Designing a minibinder against a DUF306 domain-containing protein

The surface this binder covers is made of an exposed strand edge, a neighbouring helix and the loops around them. It belongs to a DUF306 domain-containing protein from Rhodobacterales, and the sequence shown may be just one domain of it.

Target sequence: MASTTAASFDGAWIVEKVQDVDLAQFEDLRFDFDGGTLYGSSPCRSFTTTFGPGMETIMFSPLQIGGGLCDEATMIAERDFLQQIGLVNRMELTGGGQLVMYNFDTPLLWAKRLEE

Starting binder, 94 residues: SKKNYMLTLILKGPSDKLDEIYEKFFEKRKELNEKHKKDGVFSPGLLYHFDDGSGAYEVTIPEKVKKDFKKALEEIIKESGIKNLKLEEEEVKN

The two are predicted to dock like this:
């Protein structure tokens, strides 16, 4: 059926859930895919990573996380969030169009396409 | 089910020097992943860039293969001759 390409993920996504991370107190976190680049927000900062086709798994470059400061509780939640993202080595679209990111077979993050 | 034990390696130092170490480790990861297949390290890790020019590189390694990957990173650090690098470990349970 569907083969997954970098273009399949293009566009904006709202993060719905991250394994073992409570996001309820934060504004929606947004991921934007543009070709082989992911631009993401995190609770305090933002990050950028790249990925390419041709691997048996998706190989993100290390998440490039910029400087900036928030209160301690927000930065703790951010590290928890980024550590989960830092484990990702596979992602796919479900039959319903949901984005799921994995460490091998363990799902870590679920996102819904942002509809305008 | 049994806990999934992992080891997070945290390498701290100047950001530009961490980039050099990562590039060498990335190439070595390809070799080790061929050896370990599905048990290799495929996660991207985190590369923090702090405003003062320092940074941290975090990578999480499955317990089963930690010896090979940790040794490879330690050898790259040693062979680089770069001072002001500090390697720390954090046990992660999943």
């Amino acid at each position: 059926m569907a083969s997954t390409t970098a273009a399949s993920f293009d566009g904006a996504w709202i993060v719905e859930k991250v394994q073992d991370v409570d996001l309820a107190q934060f504004e929606d976190l947004r991921f934007d895919f543009d070709g082989g680049t992911l631009y993401g927000s995190s609770p305090c900062r933002s990050f950028t990573t790249t990925f390419g086709p041709g691997m048996e798994t998706i190989m993100f470059s290390p998440l490039q996380i910029g400087g900036g400061l928030c209160d301690e509780a927000t930065m703790i939640a951010e590290r928890d969030f980024l550590q989960q993202i830092g484990l990702v080595n596979r992602m796919e679209l479900t039959g319903g169009g949901q984005l799921v990111m994995y460490n091998f077979d363990t799902p870590l993050l679920w996102a819904k396409r942002l509809e305008e | 089910s049994k806990k999934n034990y992992m080891l997070t390696l945290i390498l701290k130092g100047p950001s530009d020097k961490l980039d050099e170490i990562y590039e060498k480790f990335f190439e070595k990861r390809k070799e080790l992943n061929e050896k370990h297949k599905k048990d290799g390290v495929f996660s991207p890790g985190l590369l923090y860039h702090f405003d003062d020019g320092s940074g941290a590189y975090e990578v999480t390694i499955p317990e089963k293969v930690k010896k090979d990957f940790k040794k490879a990173l330690e050898e790259i650090i040693k062979e680089s001759g770069i001072k002001n690098l500090k390697l720390e470990e954090e046990e992660v349970k999943n």

At the outset, binder G45, L47 and H49, in and just before its second strand, form backbone hydrogen bonds with target L63 and I65. Each step edits the best design so far, and its edits are kept only if the design improves. All structures and outcomes here are computed predictions, and none has been checked by experiment.

1. Binder L46, on the second strand, rests against target L63, I65, L82 and Q83. What does L46->E do?

Prediction: The modelled interface deteriorates, and the binder cannot be placed reliably. In this version of the binder, a charge probably makes a poor substitute for leucine among mostly nonpolar neighbours.

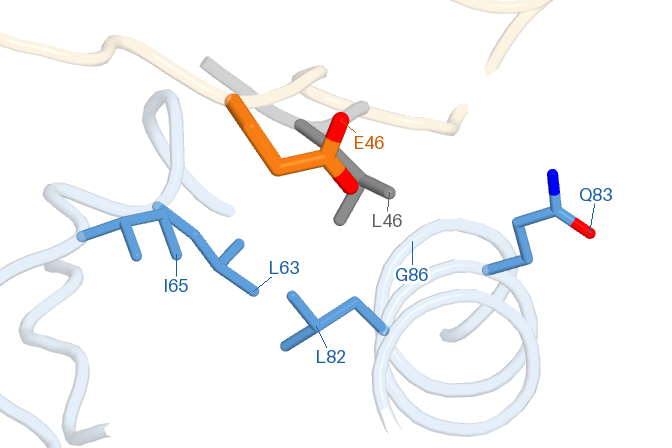
L46->E near target L63, I65, L82 and Q83, with the old side chain gray, the new one orange and target residues blue. Only one of the repeated predictions is pictured each time, with dashes for its possible hydrogen bonds; some don't hold up in repeat predictions, and the text doesn't count them.

2. How does L46->H fare in that same spot among target L63, I65, L82 and Q83?

Prediction: Here too the modelled interface deteriorates. Histidine touches target I65 and L82 and hydrogen-bonds to the latter's backbone, but leaves target L63 and Q83. The new bond apparently does not repay the lost packing.

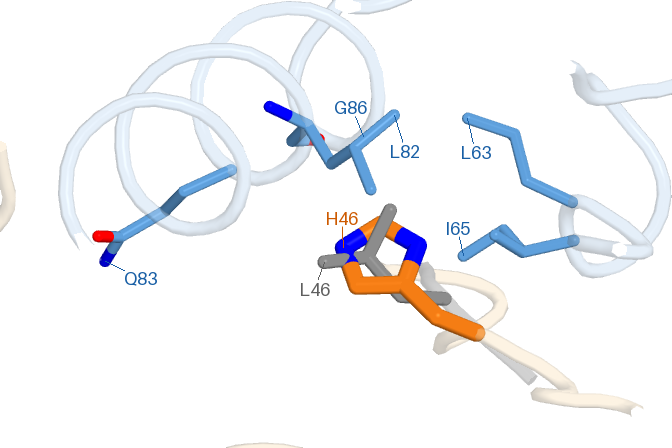
L46->H beside target L63, I65, L82 and Q83.

3. Binder M6, on the first strand, has no stable partner; R29, on the first helix, grazes target M59; and binder Y48, on the second strand, lies against target I65 and L82. What follows from M6->Y, R29->L and Y48->T?

Prediction: The modelled interface deteriorates. Binder Y6 reaches target L87 and binder L29 settles against target M59, but T48 retains only target I65, and binder E58 loses its salt bridge to target R79. Removing the aromatic ring may outweigh the gains, though no edit is isolated.

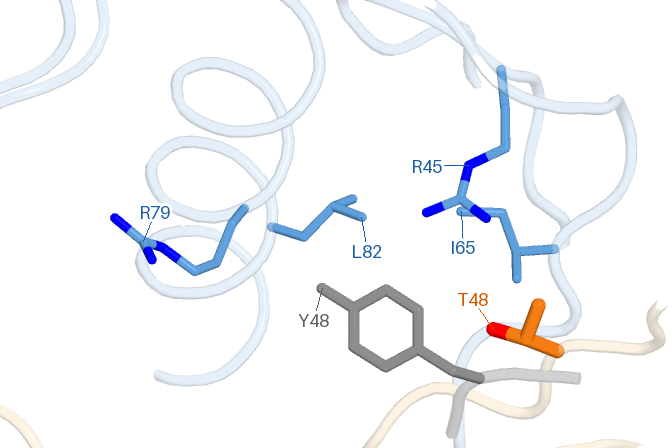
Y48->T with target R45, I65, R79 and L82.

4. Return to binder L46 and its neighbours, target L63, I65, L82 and Q83. What about L46->Y?

Prediction: With tyrosine the modelled interface deteriorates, and no dependable arrangement emerges. The ring may be too bulky for this space.

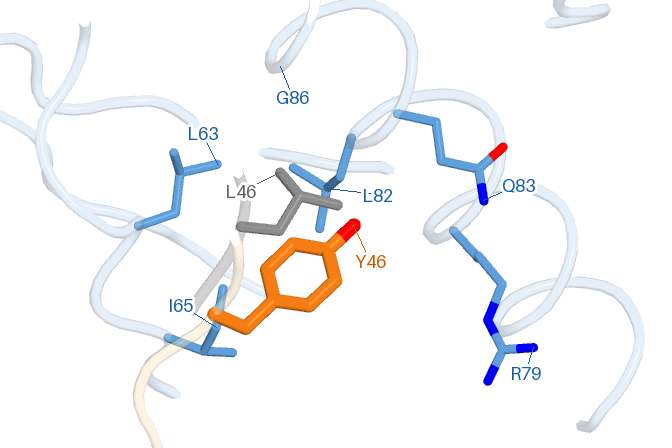
L46->Y among target L63, I65, L82 and Q83.

5. Binder E58 and E90, on the third and fourth strands, form salt bridges with target R79. What happens with E58->D and E90->Y?

Prediction: The modelled interface deteriorates. D58 only brushes target Q83, while binder Y90 hydrogen-bonds to it. Neither pairs with the arginine, which is the likely cost.

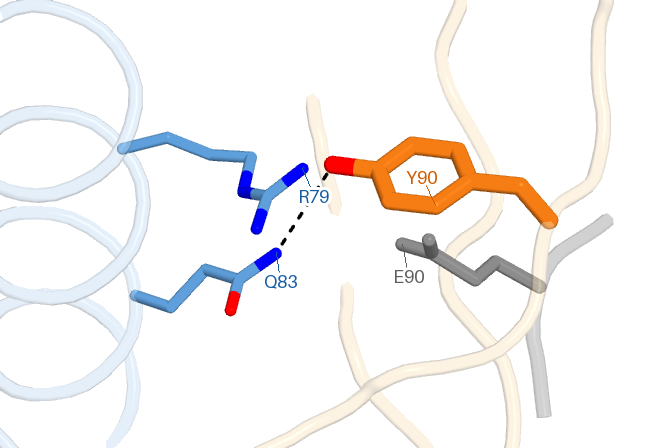
E90->Y with target R79 and Q83.

6. Binder G40 sits in a loop, without lasting contact with the target. What would you expect from G40->I?

Prediction: The modelled interface improves greatly, making this the best design so far. Isoleucine has no stable partner either, but hydrogen bonds appear from binder Y22 to target Q64 and from binder E58 to target Q83. Local contacts do not explain the gain; perhaps replacing flexible glycine steadies the loop.

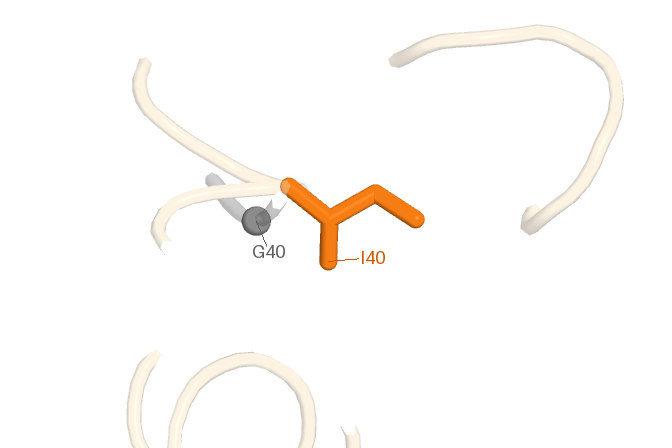
G40->I, with no target residue near enough to draw.

7. Binder R29 now grazes target M59 and F60, while binder L46 still meets target L63, I65, L82 and Q83. What do R29->Q and L46->E do together?

Prediction: The modelled interface improves, and both edits are kept. Q29 stands clear of the target, and E46 lies against target L63, I65 and L82, presumably through its nonpolar stem. Binder Y48 gains target R45, while binder E58 loses its bond to target Q83. The contrast with step 1 suggests that glutamate's effect depends on I40 or Q29, or that Q29 offsets its cost.

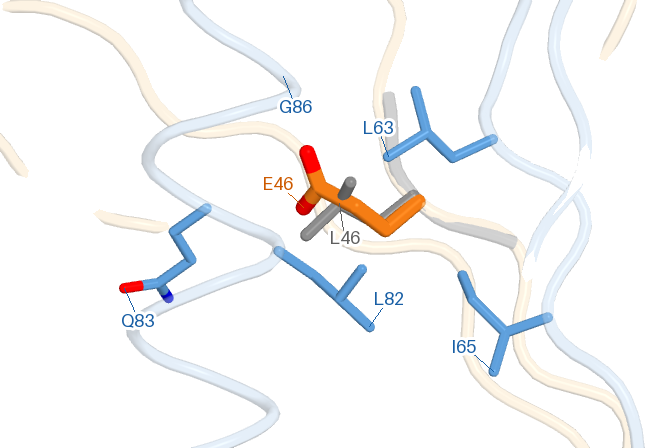
L46->E alongside target L63, I65, L82 and Q83.

8. Binder Y57, on the third strand, leans on target P62. How does Y57->M turn out?

Prediction: The modelled interface deteriorates sharply. Methionine makes no lasting contact, binder F26 leaves target S61 and P62, and binder Y22 loses its bond to target Q64. Binder H49 takes up that glutamine and binder V41 meets target F104, evidently without compensating. The tyrosine probably organizes an aromatic cluster around the proline.

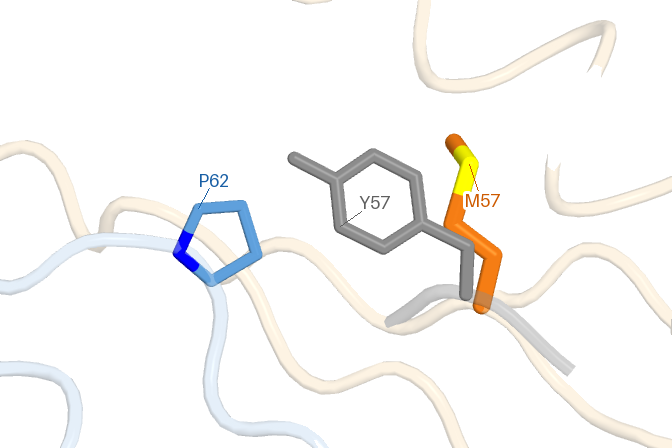
Y57->M next to target P62.

9. Binder G45 and H49 pair through their backbones with target L63 and I65 respectively, and binder loop residue D51 touches target G67. What comes of G45->Y, H49->M and D51->Q?

Prediction: The modelled interface deteriorates severely, leaving the binder's position uncertain. A ring in place of glycine could obstruct the strand pairing, although the other edits may contribute.

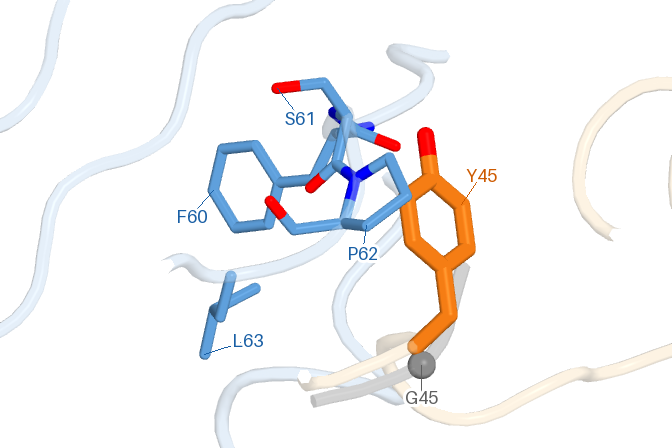
G45->Y, overlaid on the earlier design's pose, with target F60, S61, P62 and L63.

10. In one binder loop, I40 skims target F104, P44 nestles against target F60, S61, P62 and G86, and G45 bonds to the backbone of target L63. What if we make I40->Q, P44->V and G45->I?

Prediction: Again the modelled interface deteriorates greatly, with no trustworthy placement. Proline and glycine may set a backbone shape that branched residues cannot follow, but the loss of I40 could matter too.

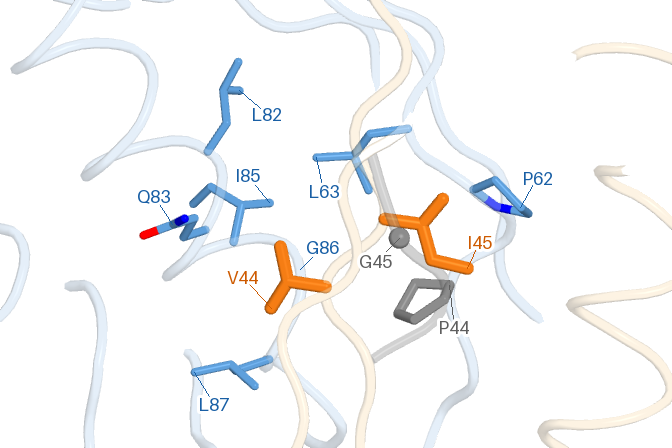
P44->V and G45->I, superimposed on the earlier design's pose, near target P62, L63, L82 and G86.

11. Binder K2, in the loop that begins the chain, has no regular target partner. What does K2->L bring?

Prediction: The modelled interface improves, and the edit is carried forward. Leucine lies against target N103, T106 and L108, probably extending the interface with nonpolar packing that lysine did not supply.

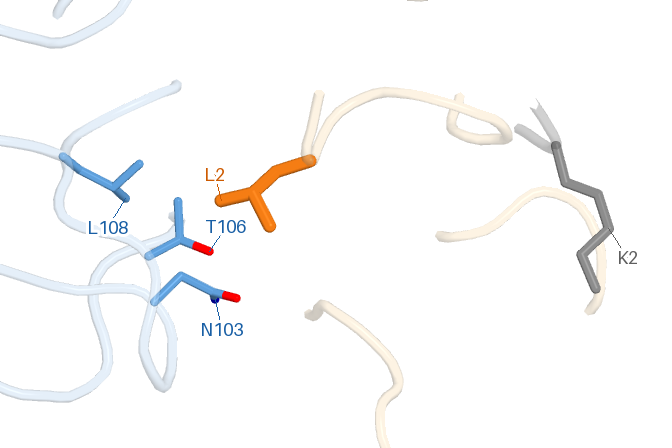
K2->L, with the old binder overlaid on the new pose, near target N103, T106 and L108.

12. Next door, binder K3 hydrogen-bonds to target Q83 and touches target Q84. Binder F26, on the first helix, covers target M59, S61 and P62, and binder H49 makes backbone bonds to target I65 and G67. How do K3->I, F26->R and H49->E fare?

Prediction: The modelled interface deteriorates markedly. E49 keeps the backbone bonds, but I3 merely brushes target Q84 and L87, and R26 scarcely reaches target M59 and S61. Binder L2, Y22 and K30 also lose their respective contacts with target L108, Q64 and M59. Trading an aromatic ring for a charge over a largely nonpolar patch is a plausible cause, though not an isolated one.

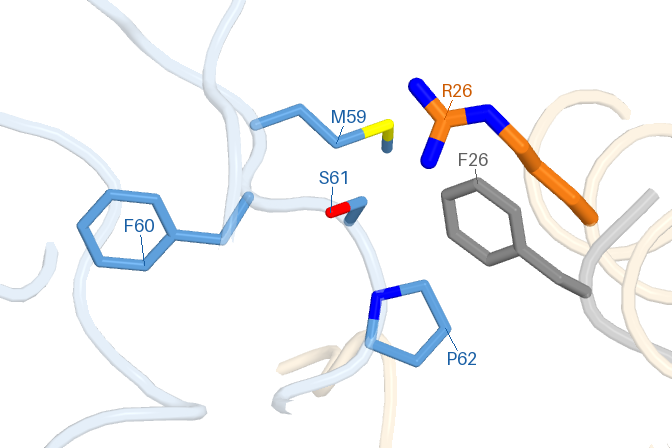
F26->R with target M59, F60, S61 and P62.

13. Binder Y22, on the first helix, touches target P62 and bonds to target Q64. Binder D51 meets target G67 and bonds to the backbone of target G68, and binder E90 pairs with target R79. What results from Y22->K, D51->L and E90->K?

Prediction: The modelled interface deteriorates steeply, and no reliable complex emerges. Lost aromatic packing and repulsion between binder K90 and target R79 are both reasonable suspects.

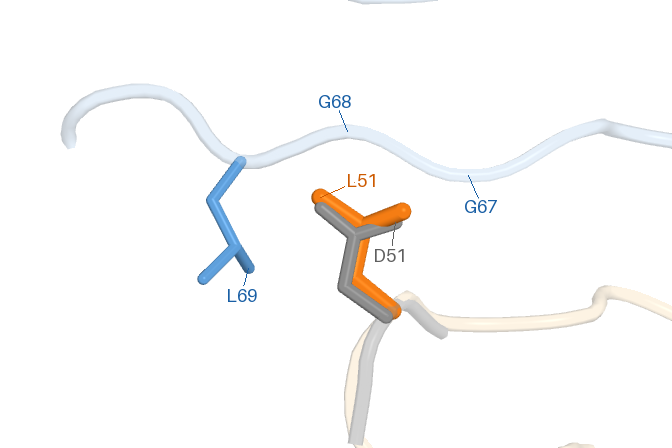
D51->L, placed on the earlier design's pose, beside target G67, G68 and L69.

14. Take binder D51 alone, with its contact to target G67 and its bond to target G68. What does D51->P change?

Prediction: The modelled interface holds about level, so the edit is not kept. Proline rests on target L69 instead, apparently an even exchange of a polar interaction for a nonpolar one.

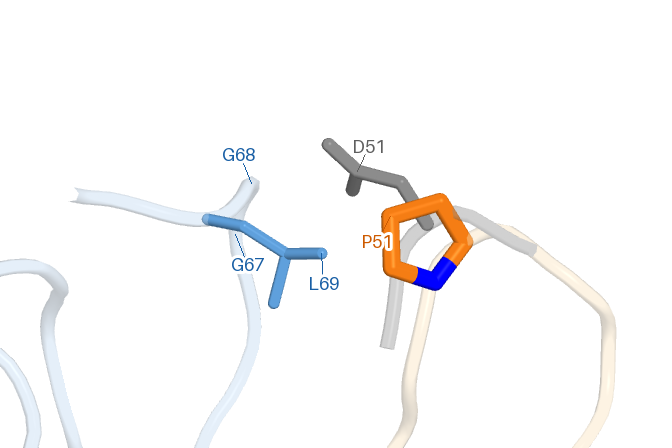
D51->P beside target G67, G68 and L69.

15. Binder loop residue D39 makes no persistent contact. What is the effect of D39->E?

Prediction: The modelled interface is essentially unchanged, and D39 stays. The longer side chain just reaches target F104, probably too lightly to matter.

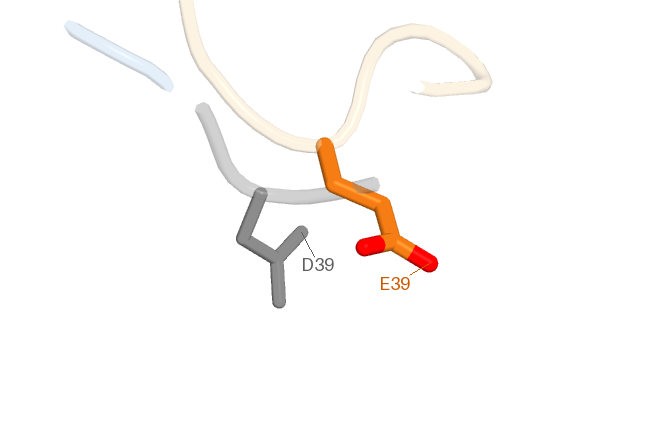
D39->E, with no target residue within drawing distance.

16. Binder K3 still bonds to target Q83 and touches target Q84. What does K3->I do by itself?

Prediction: Little changes in the modelled interface, and K3 remains. Isoleucine only grazes target Q84 and L87, so the lysine's bond seems dispensable. This points toward F26->R, H49->E or the combination as the trouble in step 12.

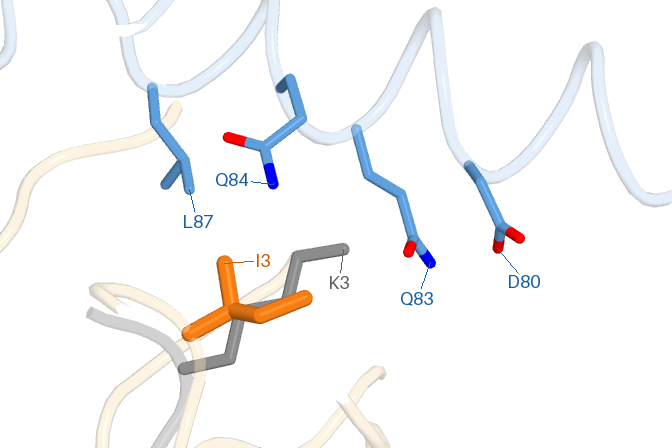
K3->I near target D80, Q83, Q84 and L87.

17. Binder loop residue F42 skims target G86 and L87; binder F50, on the second strand, brushes target R45; and binder D51 engages target G67 and G68. What do F42->V, F50->Y and D51->P produce?

Prediction: The modelled interface improves, and all three edits are kept. Y50 and P51 both lie against target L69, while V42 lightly touches target M59. Binder M6, N33 and V41 gain packing against target L87, M59 and F104 respectively. Since D51->P alone is neutral, the gain probably comes from the other edits or their cooperation with it.

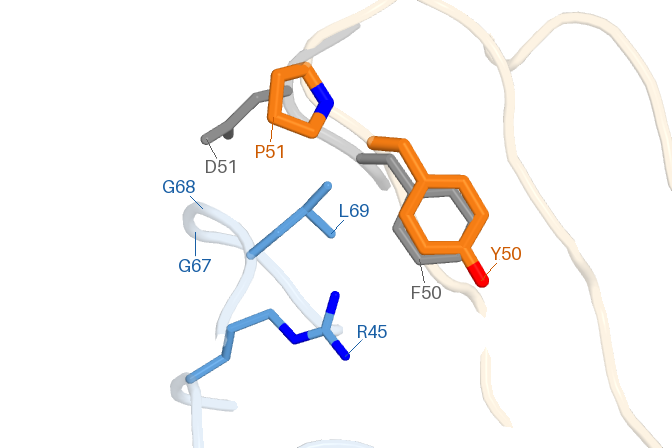
D51->P and F50->Y with target R45, G67, G68 and L69.

The best design overall comes from step 17 and carries K2->L, R29->Q, G40->I, F42->V, L46->E, F50->Y and D51->P. Its interface is confidently predicted and greatly improved over the starting model.

Final sequence: SLKNYMLTLILKGPSDKLDEIYEKFFEKQKELNEKHKKDIVVSPGELYHYPDGSGAYEVTIPEKVKKDFKKALEEIIKESGIKNLKLEEEEVKN

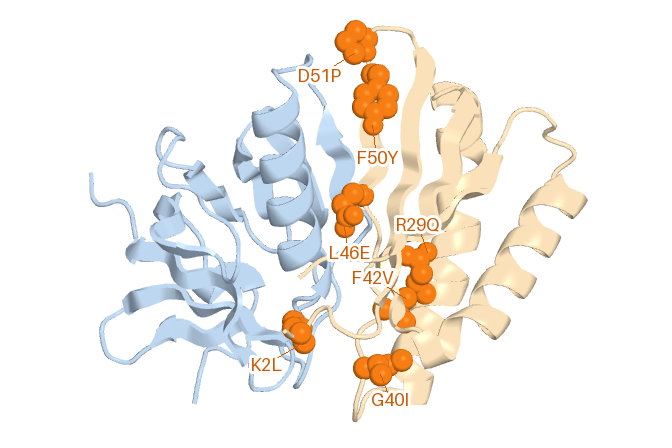
The whole final complex, with the target pale blue, the binder pale orange and side chains that differ from the start as orange spheres.

What, then, does this target want? The predictions favor a binder that pairs its backbone, through G45 and L47, with target L63 and I65, with binder P44 leading into that strand. They favor aromatic rings at binder positions 22, 26 and 57 near target P62, tyrosine at binder position 48 against target I65 and L82, and glutamates at binder positions 58 and 90 facing target R79. Several of these preferences rest on grouped edits. At the margins, they favor binder L2 against target L108, binder Y50 and P51 against target L69 in company with binder V42, and isoleucine over glycine at binder position 40.

Binder position 46 depends on context: leucine is preferred in the starting design, while glutamate is accommodated alongside I40 and Q29. The predictions argue against histidine or tyrosine there, at least in the starting design, and against designs that crowd binder position 45, strip the aromatic cluster or give up the charge pairing with target R79.